The target is a cupin domain-containing protein from a Flavobacteriales bacterium.

Target sequence: MRVALIPAFSLLLLAACKPMGPIDHLPTDRPLVTHWSNMRTVDAGDGELVHQMRGHEHGLDDLSLVMTETRPGGGPALHWHVSDETHIVQKGRVTYIIADSVFTVEGPVVVNVPARVPHTFINAGDSLLDLIAVFSRDDFGGYHPLGPNPLLHDP

Starting minibinder sequence: MAKADDYKVTITRVEKPSQIPKETLSDEEYAELIRLLNDPDEILFKLVVRDKDGKVVTTAYFPQKRQ

The two are predicted to dock like this:
Amino acid sequence: MRVALIPAFSLLLLAACKPMGPIDHLPTDRPLVTHWSNMRTVDAGDGELVHQMRGHEHGLDDLSLVMTETRPGGGPALHWHVSDETHIVQKGRVTYIIADSVFTVEGPVVVNVPARVPHTFINAGDSLLDLIAVFSRDDFGGYHPLGPNPLLHDP
Amino acid sequence: MAKADDYKVTITRVEKPSQIPKETLSDEEYAELIRLLNDPDEILFKLVVRDKDGKVVTTAYFPQKRQ
Repeated sequence: MRVALIPAFSLLLLAACKPMGPIDHLPTDRPLVTHWSNMRTVDAGDGELVHQMRGHEHGLDDLSLVMTETRPGGGPALHWHVSDETHIVQKGRVTYIIADSVFTVEGPVVVNVPARVPHTFINAGDSLLDLIAVFSRDDFGGYHPLGPNPLLHDP
Repeated sequence: MAKADDYKVTITRVEKPSQIPKETLSDEEYAELIRLLNDPDEILFKLVVRDKDGKVVTTAYFPQKRQ
């Protein structure tokens, strides 16, 4: 006579839930391609035009990005956000304030702005600056202006 | 164009109300900074940008989460 002892077997079946793996079809009905004309475009002032892609509006959970056009001598207000922000500068010269650091770089470069760090920049070149910024959140992590860009104080 | 070498930025912690110049702020702005100063979950910081002559160009206040 055998006693059926399967309490551990039943527990193992519950613990062996299938892992989430790749799927064989798109998990979203959102378009995969977003043209500039379909991005939210903001004239941010001070020579900066911002094309915005918030991840949650485009079927993404973990990032957002902007594509910006900044005239020579232009740049955003001094600000911070709760996301990390990575800048990709393929070409051009950019002067940054990031926390207590002030520096100039020339592309191709990557510049990282850690979460909650006050920052701004100016296009220090003589041509239009094309910059891509990637944010570690699907909503940019807010926008917290601190005041005018100090680098614009010259006439 | 503004040059990086023309600027110096300092960040200091604000620990008491006497470090906040009330006369340069609205009542609402001052009250918010006092609220942040007294919040046990926040640390208040002051950012100052100076030009090469030492003239203050910008003063700003910002919070950080404690630990």

All structures and binding outcomes here are computed predictions, not measurements.

What's the likely effect of swapping the binder's lysine 65 to proline?

Likely a gain in binding. Both side chains rest against the target's Arg116 from the binder's third strand. Proline may help by removing a positive charge beside that arginine, or by stiffening the backbone. This variant becomes the parent sequence, on which further swaps are made.

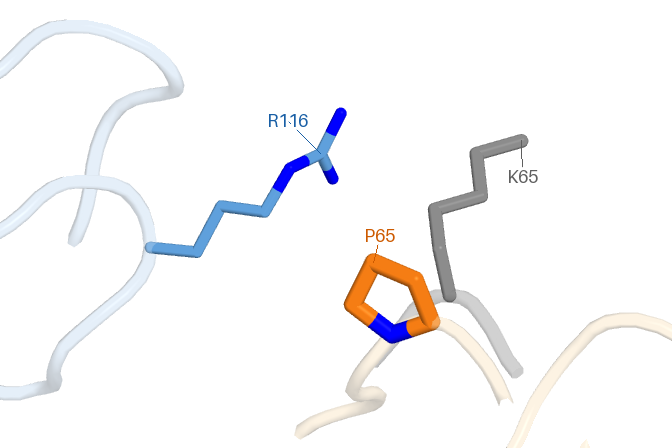
Lysine 65 to proline beside Arg116, with the old side chain gray, the new one orange and the target blue. Each close-up shows one of several predicted models, with close polar atoms joined by dashes; some don't hold up in repeat predictions, and the text doesn't count them.

How's binding affected by tyrosine 7 to threonine, valine 9 to methionine and aspartate 51 to glutamine?

Very negatively, the prediction says. In the parent sequence, Tyr7 touches target Leu151 and hydrogen-bonds to the backbone of target His153, which the binder's Asp51 grazes. Val9, on the first strand, meets target Ile97, Asp100 and Val102. The variant cannot be placed reliably on the target, and no single swap can be blamed.

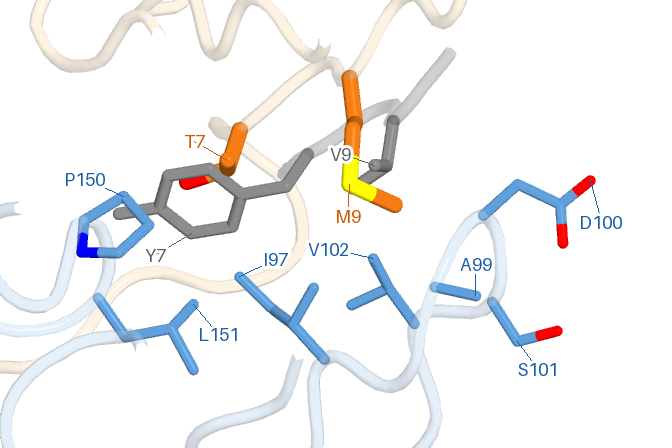
Valine 9 to methionine and tyrosine 7 to threonine, near target Ile97, Asp100, Val102 and Leu151.

What would you expect from alanine 2 to proline with proline 63 to glutamate?

Expect much weaker binding. Binder residue 2 shifts from target Leu151 to Ile122. On the third strand, Glu63 trades proline's contact with target Trp80 for a backbone hydrogen bond to target Arg116, and neighbouring Gln64 loses its own bond to that arginine. Disturbance at either end of the binder could be responsible.

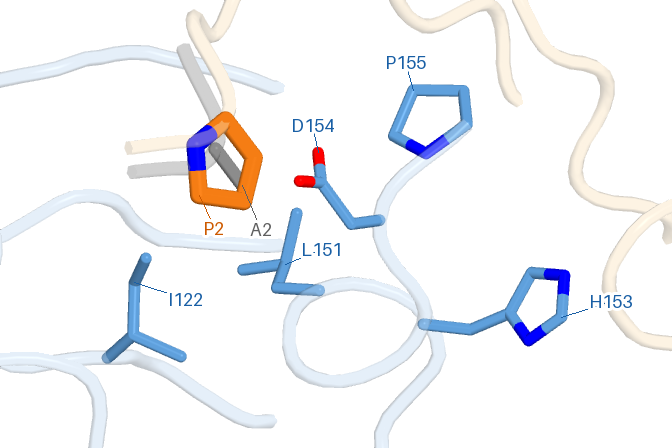
Alanine 2 to proline, near target Ile122, Leu151 and His153.

Would the binder bind better or worse after leucine 47 to methionine and threonine 58 to alanine?

Better, by prediction. Met47, on the second strand, keeps leucine's contact with target Pro118 and also reaches Leu78, a nonpolar patch that plausibly suits its long, flexible side chain. Ala58 lies against target Pro150 as threonine does, and the binder's Tyr7 picks up target Val102. The credit cannot be divided, and both swaps enter the parent sequence.

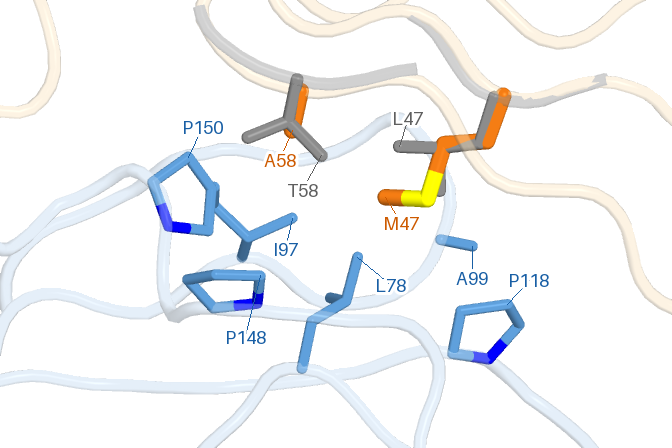
Leucine 47 to methionine and threonine 58 to alanine, with target Leu78, Pro118 and Pro150.

How would you characterise the outcome of valine 49 to tyrosine plus phenylalanine 62 to leucine?

Severely impaired binding is predicted. Val49, on the second strand, normally sits against target Ile97 and Pro150, and Phe62, on the third, against target Pro118. No dependable bound arrangement emerges for the variant. Tyrosine may crowd its site while leucine covers less surface than the ring it replaces.

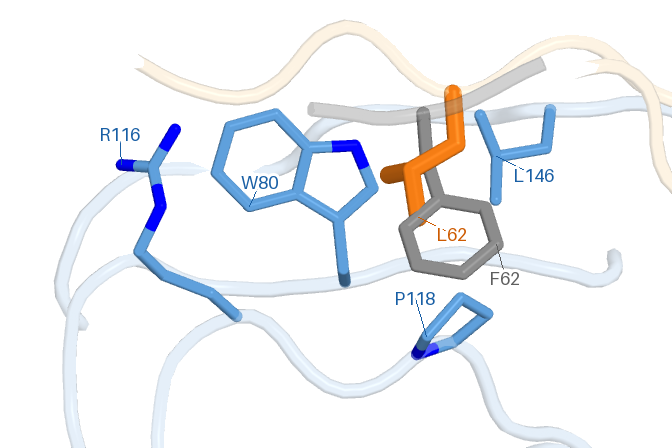
Phenylalanine 62 to leucine, near target Trp80, Arg116, Pro118 and Leu146.

Please excuse the basic question, but what does phenylalanine 62 to isoleucine do to affinity?

It sharply reduces predicted affinity. Ile62 still touches target Pro118, but the binder's Pro63 leaves target Trp80, and its Gln64 loses the hydrogen bond to target Arg116. Being nonpolar is apparently not enough here: a side chain that branches close to the backbone may unsettle neighbours that the flat ring holds in place.

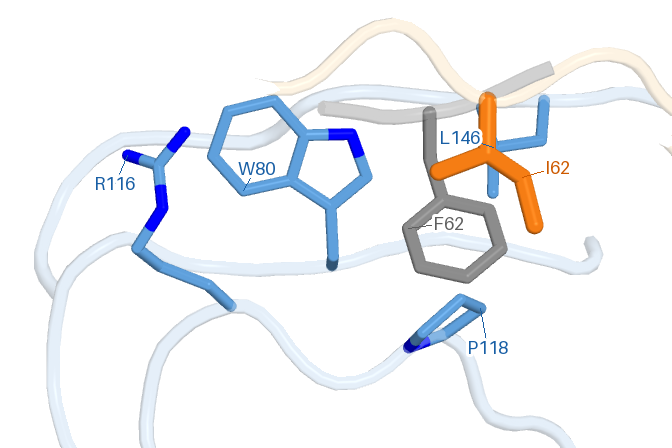
Phenylalanine 62 to isoleucine, with target Trp80, Arg116, Pro118 and Leu146.

What's the likely effect of valine 9 to phenylalanine and glutamine 64 to tryptophan?

Likely a large loss in binding. Val9 fits against target Ile97, Asp100 and Val102 in the parent sequence, while Gln64 bonds to the target backbone at Arg116. With both replaced, the binder's position becomes uncertain. Too much bulk at 9 or a lost hydrogen bond at 64 could explain it.

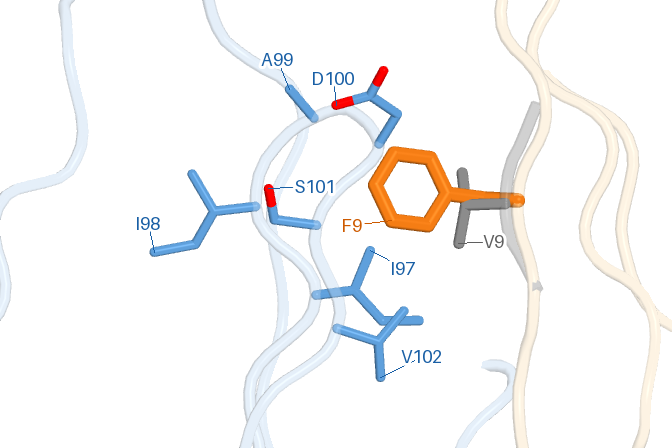
Valine 9 to phenylalanine, laid onto the parent sequence's pose, near target Ile97, Asp100 and Val102.

How's binding affected by methionine 1 to alanine, alanine 2 to methionine and phenylalanine 62 to threonine?

Negatively, and by a wide predicted margin. Before the swaps, Met1 covers target Pro72, Gly73 and Ala124, Ala2 meets target Leu151, and Phe62 meets target Pro118. Afterwards there is no trustworthy complex to inspect. Shrinking two large nonpolar side chains is a plausible cause, though added bulk at position 2 may matter too.

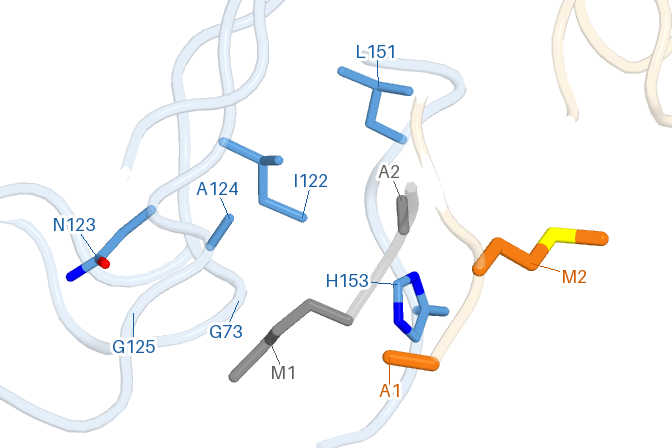
Methionine 1 to alanine and alanine 2 to methionine, near target Gly73, Ile122, Ala124 and Leu151.

What would you expect if tyrosine 7 to glutamine and proline 65 to arginine were applied?

Expect far weaker binding, probably. Gln7 hydrogen-bonds to the target backbone at Pro150 but gives up tyrosine's contacts with target Val102 and Leu151. The binder's Ala2 and Ala4 also lose their footing, which suggests the ring helps seat the opening loop. Arg65 still touches target Arg116 but brings two positive charges together, presumably at some cost.

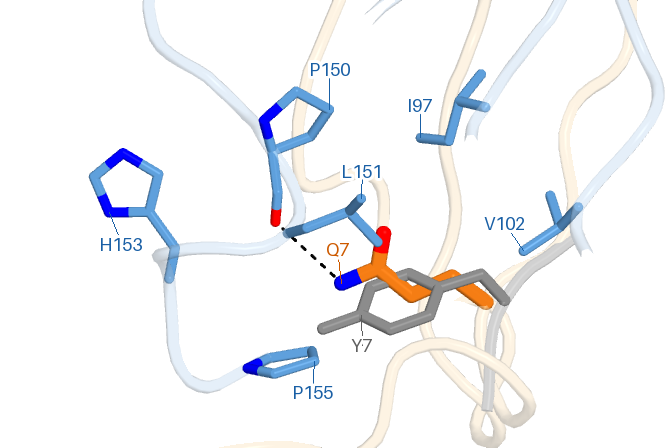
Tyrosine 7 to glutamine, with target Val102, Pro150, Leu151 and His153.

Would binding be better or worse after alanine 2 to serine, alanine 60 to lysine and phenylalanine 62 to leucine?

Much worse, as modelled. The binder sits differently, and Ser2 has no lasting contact to replace alanine's with target Leu151. Binder residue 60 moves from target Leu146 to Pro155, bonding to its backbone, while residue 62 moves from target Pro118 to Leu146. A long, charged lysine may suit alanine's nonpolar site poorly, but its effect is not isolated.

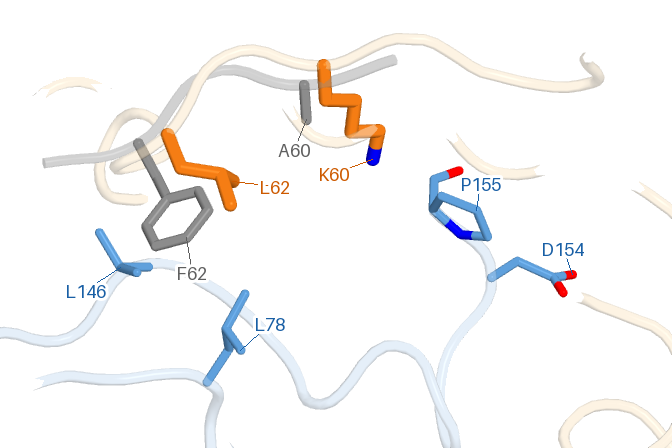
Phenylalanine 62 to leucine and alanine 60 to lysine, with the old binder laid onto the new pose, near target Leu78, Leu146 and Pro155.

How would you characterise the outcome of aspartate 5 to glutamate, arginine 13 to glutamate and leucine 33 to asparagine?

Improved binding is predicted. These positions lie in the binder's opening loop, first strand and first helix respectively, and none holds a lasting contact with the target before or after. The binder becomes more negatively charged, but the contacts do not explain the gain. All three swaps join the parent sequence.

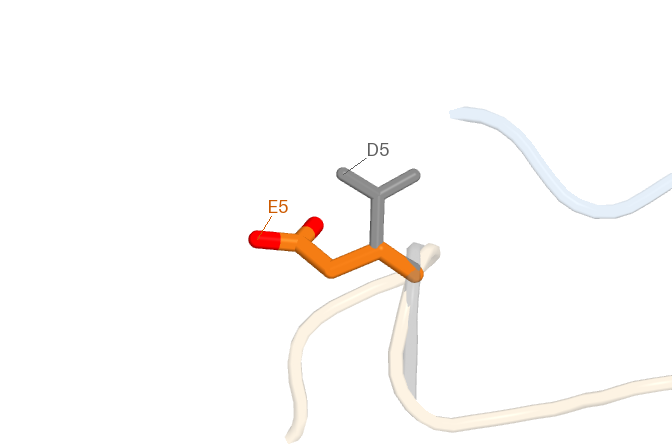
Aspartate 5 to glutamate, with no target residue near enough to draw.

What does phenylalanine 62 to leucine do to affinity on its own?

It reduces predicted affinity. Leu62 keeps the contact with target Pro118, so the difference may lie in the fit, since aromatic faces stack well on proline rings. The loss is milder than in the earlier variants carrying this swap, suggesting that their other swaps add damage, although the parent sequence has since changed.

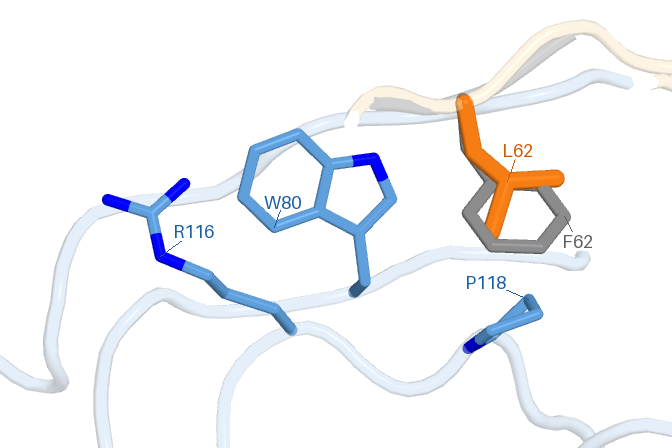
Phenylalanine 62 to leucine, beside target Trp80, Arg116 and Pro118.

What's the likely effect of tyrosine 7 to methionine with tyrosine 61 to methionine?

Likely a loss in binding. Met7 retains target Val102 and Leu151 but lacks tyrosine's hydrogen bond to the backbone of target His153. The binder's Ala2 and Ala4 again come away, and a new bond from its Glu5 to target Thr104 apparently cannot compensate. Residue 61 only skims target Leu146 either way, making position 7 the likelier cause.

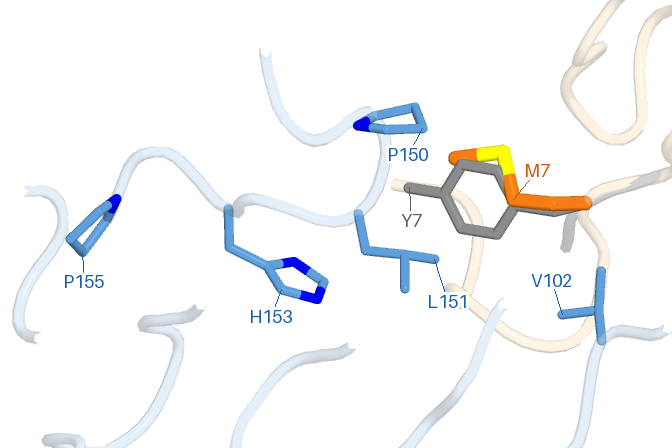
Tyrosine 7 to methionine, near target Val102, Leu151 and His153.

How's binding affected by valine 49 to tyrosine and proline 63 to isoleucine?

Very negatively, in the computed result. The parent sequence sets Val49 against target Ile97 and Pro150, and Pro63 against target Trp80, whereas the variant finds no convincing placement. Both variants with Tyr49 fare badly, which fits crowding at that site, but each carries another interface swap that could contribute.

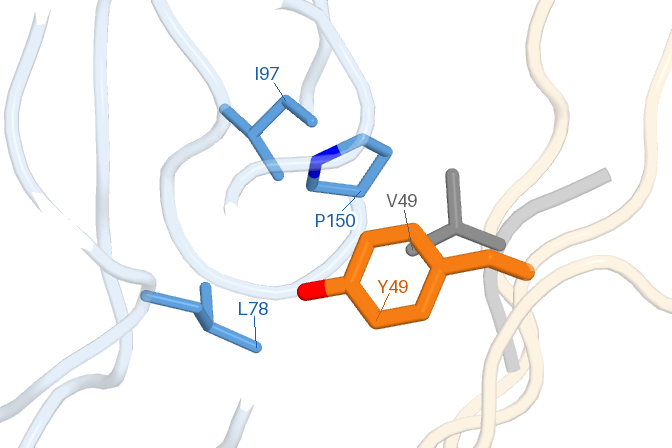
Valine 49 to tyrosine, with target Leu78, Ile97 and Pro150.

What would you expect from valine 49 to arginine alone?

Expect much weaker binding. Valine offers a compact hydrocarbon surface to target Ile97 and Pro150, and this one swap leaves the binder without a reliable position. Arginine is long and charged, and neither of those target side chains can satisfy its charge. Together with the tyrosine variants, this suggests a site for something small and nonpolar.

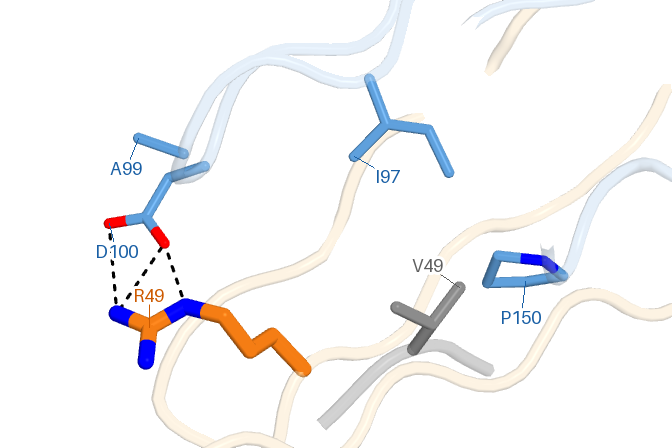
Valine 49 to arginine, near target Ile97, Ala99, Asp100 and Pro150.

Would the binder do better or worse with tyrosine 7 to serine, valine 9 to arginine and alanine 58 to tryptophan?

Far worse, the prediction says. The variant's placement is too uncertain to give contacts, but each swap has a plausible cost. Serine removes the ring that meets target Val102 and Leu151. Arginine brings length and charge to target Ile97 and Val102, even if nearby Asp100 offers a partner, and tryptophan adds bulk where alanine suffices against target Pro150.

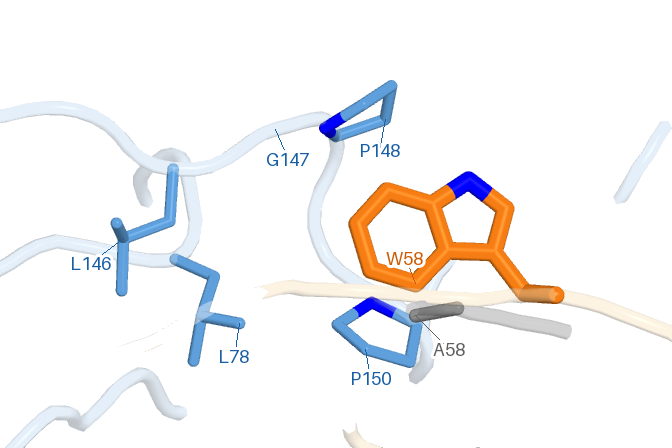
Alanine 58 to tryptophan, near target Leu78, Leu146 and Pro150.

How would you characterise the outcome of alanine 4 to leucine and alanine 60 to tryptophan?

Greatly impaired binding is predicted. Leu4 leaves target Val102 and Phe103 for Thr95, Ile122 and His153. Trp60 keeps target Leu146, bonds to its backbone and extends to Leu78, Gly147 and Pro150, while the binder's Phe62 also reaches Leu146. However, binder residues Met1, Ala2 and Tyr7 lose target Gly73, Leu151 and Val102 respectively. The new contacts seem to come at the price of a displaced opening loop.

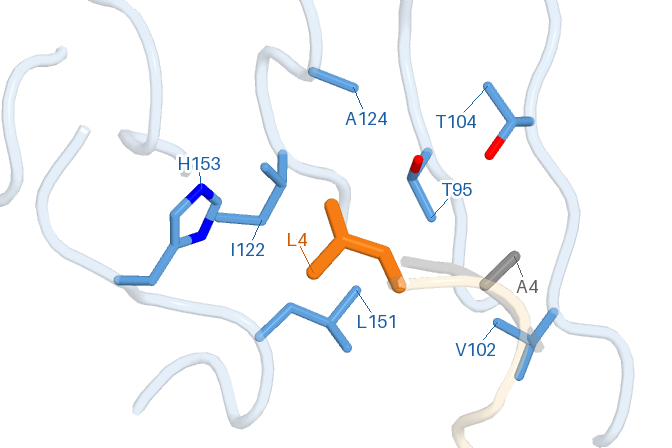
Alanine 4 to leucine, among target Thr95, Val102, Ile122 and His153.

What does aspartate 51 to leucine do to affinity for the target?

It leaves predicted affinity about where it is. Asp51 sits in a binder loop against target Pro155, whereas Leu51 only brushes target His153 and Pro155. This looks like an edge position where a greasier side chain finds little to cover. The parent sequence keeps its aspartate.

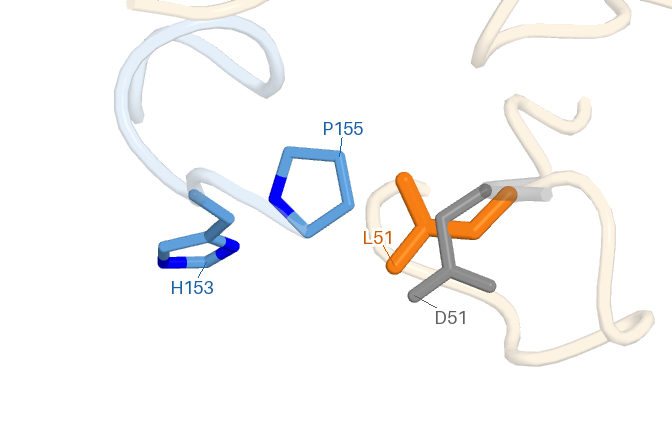
Aspartate 51 to leucine, beside target His153 and Pro155.

What's the likely effect of methionine 1 to arginine with phenylalanine 62 to leucine?

Likely a loss in binding. Arg1 keeps target Pro72, Gly73 and Ala124 but misses methionine's contact with Ile122. Leu62 stays on target Pro118, and the binder's Val57 slips off target His153. Leu62 alone is already predicted to cause a comparable loss, so Arg1 offers no rescue, and any cost of its own is unclear.

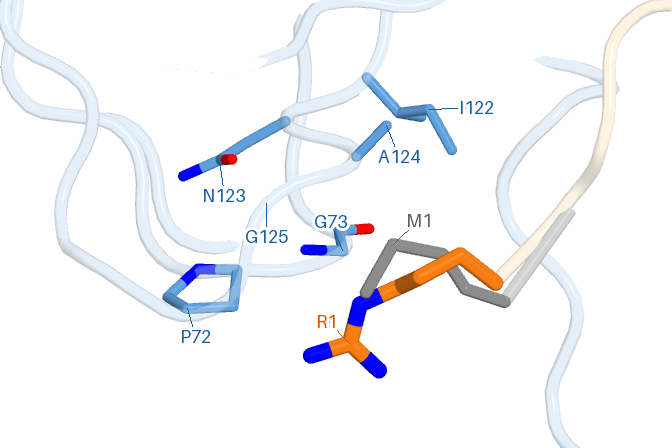
Methionine 1 to arginine, near target Pro72, Gly73, Ile122 and Ala124.

Which design comes out best overall?

It is the one carrying lysine 65 to proline, leucine 47 to methionine, threonine 58 to alanine, aspartate 5 to glutamate, arginine 13 to glutamate and leucine 33 to asparagine. It is predicted to bind far better than the starting design, and its interface is modelled with confidence.

Final sequence: MAKAEDYKVTITEVEKPSQIPKETLSDEEYAENIRLLNDPDEILFKMVVRDKDGKVVATAYFPQPRQ

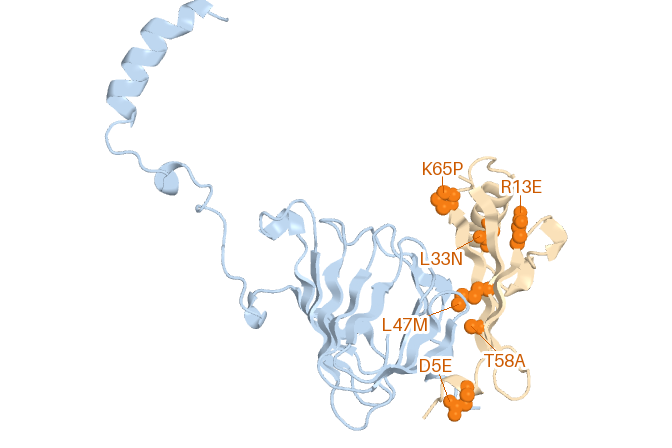
The whole final complex, with the target pale blue, the binder pale orange and the side chains that differ from the start as orange spheres.

So what does this target want from a binder?

The predictions favor a closely fitted, mostly nonpolar surface spread over the binder's opening loop and three strands. The clearest evidence comes from single swaps, which support compact Val49 against target Ile97 and Pro150, aromatic Phe62 on target Pro118, and uncharged Pro65 beside target Arg116.

Combined swaps suggest the rest. Tyr7 supplies both a ring for target Val102 and Leu151 and a hydrogen bond to target His153, while small Val9 suits the patch around target Ile97. Flexible Met47 spans target Leu78 and Pro118, Pro63 meets target Trp80, and Gln64 bonds to the backbone of target Arg116. Alanine is favored at binder positions 2, 4, 58 and 60.

The predictions argue against bulk or charge at binder positions 9, 49 and 60, against losing the rings at 7 and 62, and against positive charge at 65. They favor preserving the existing fit over adding contacts that disturb it, and they leave room for gains from swaps away from the interface.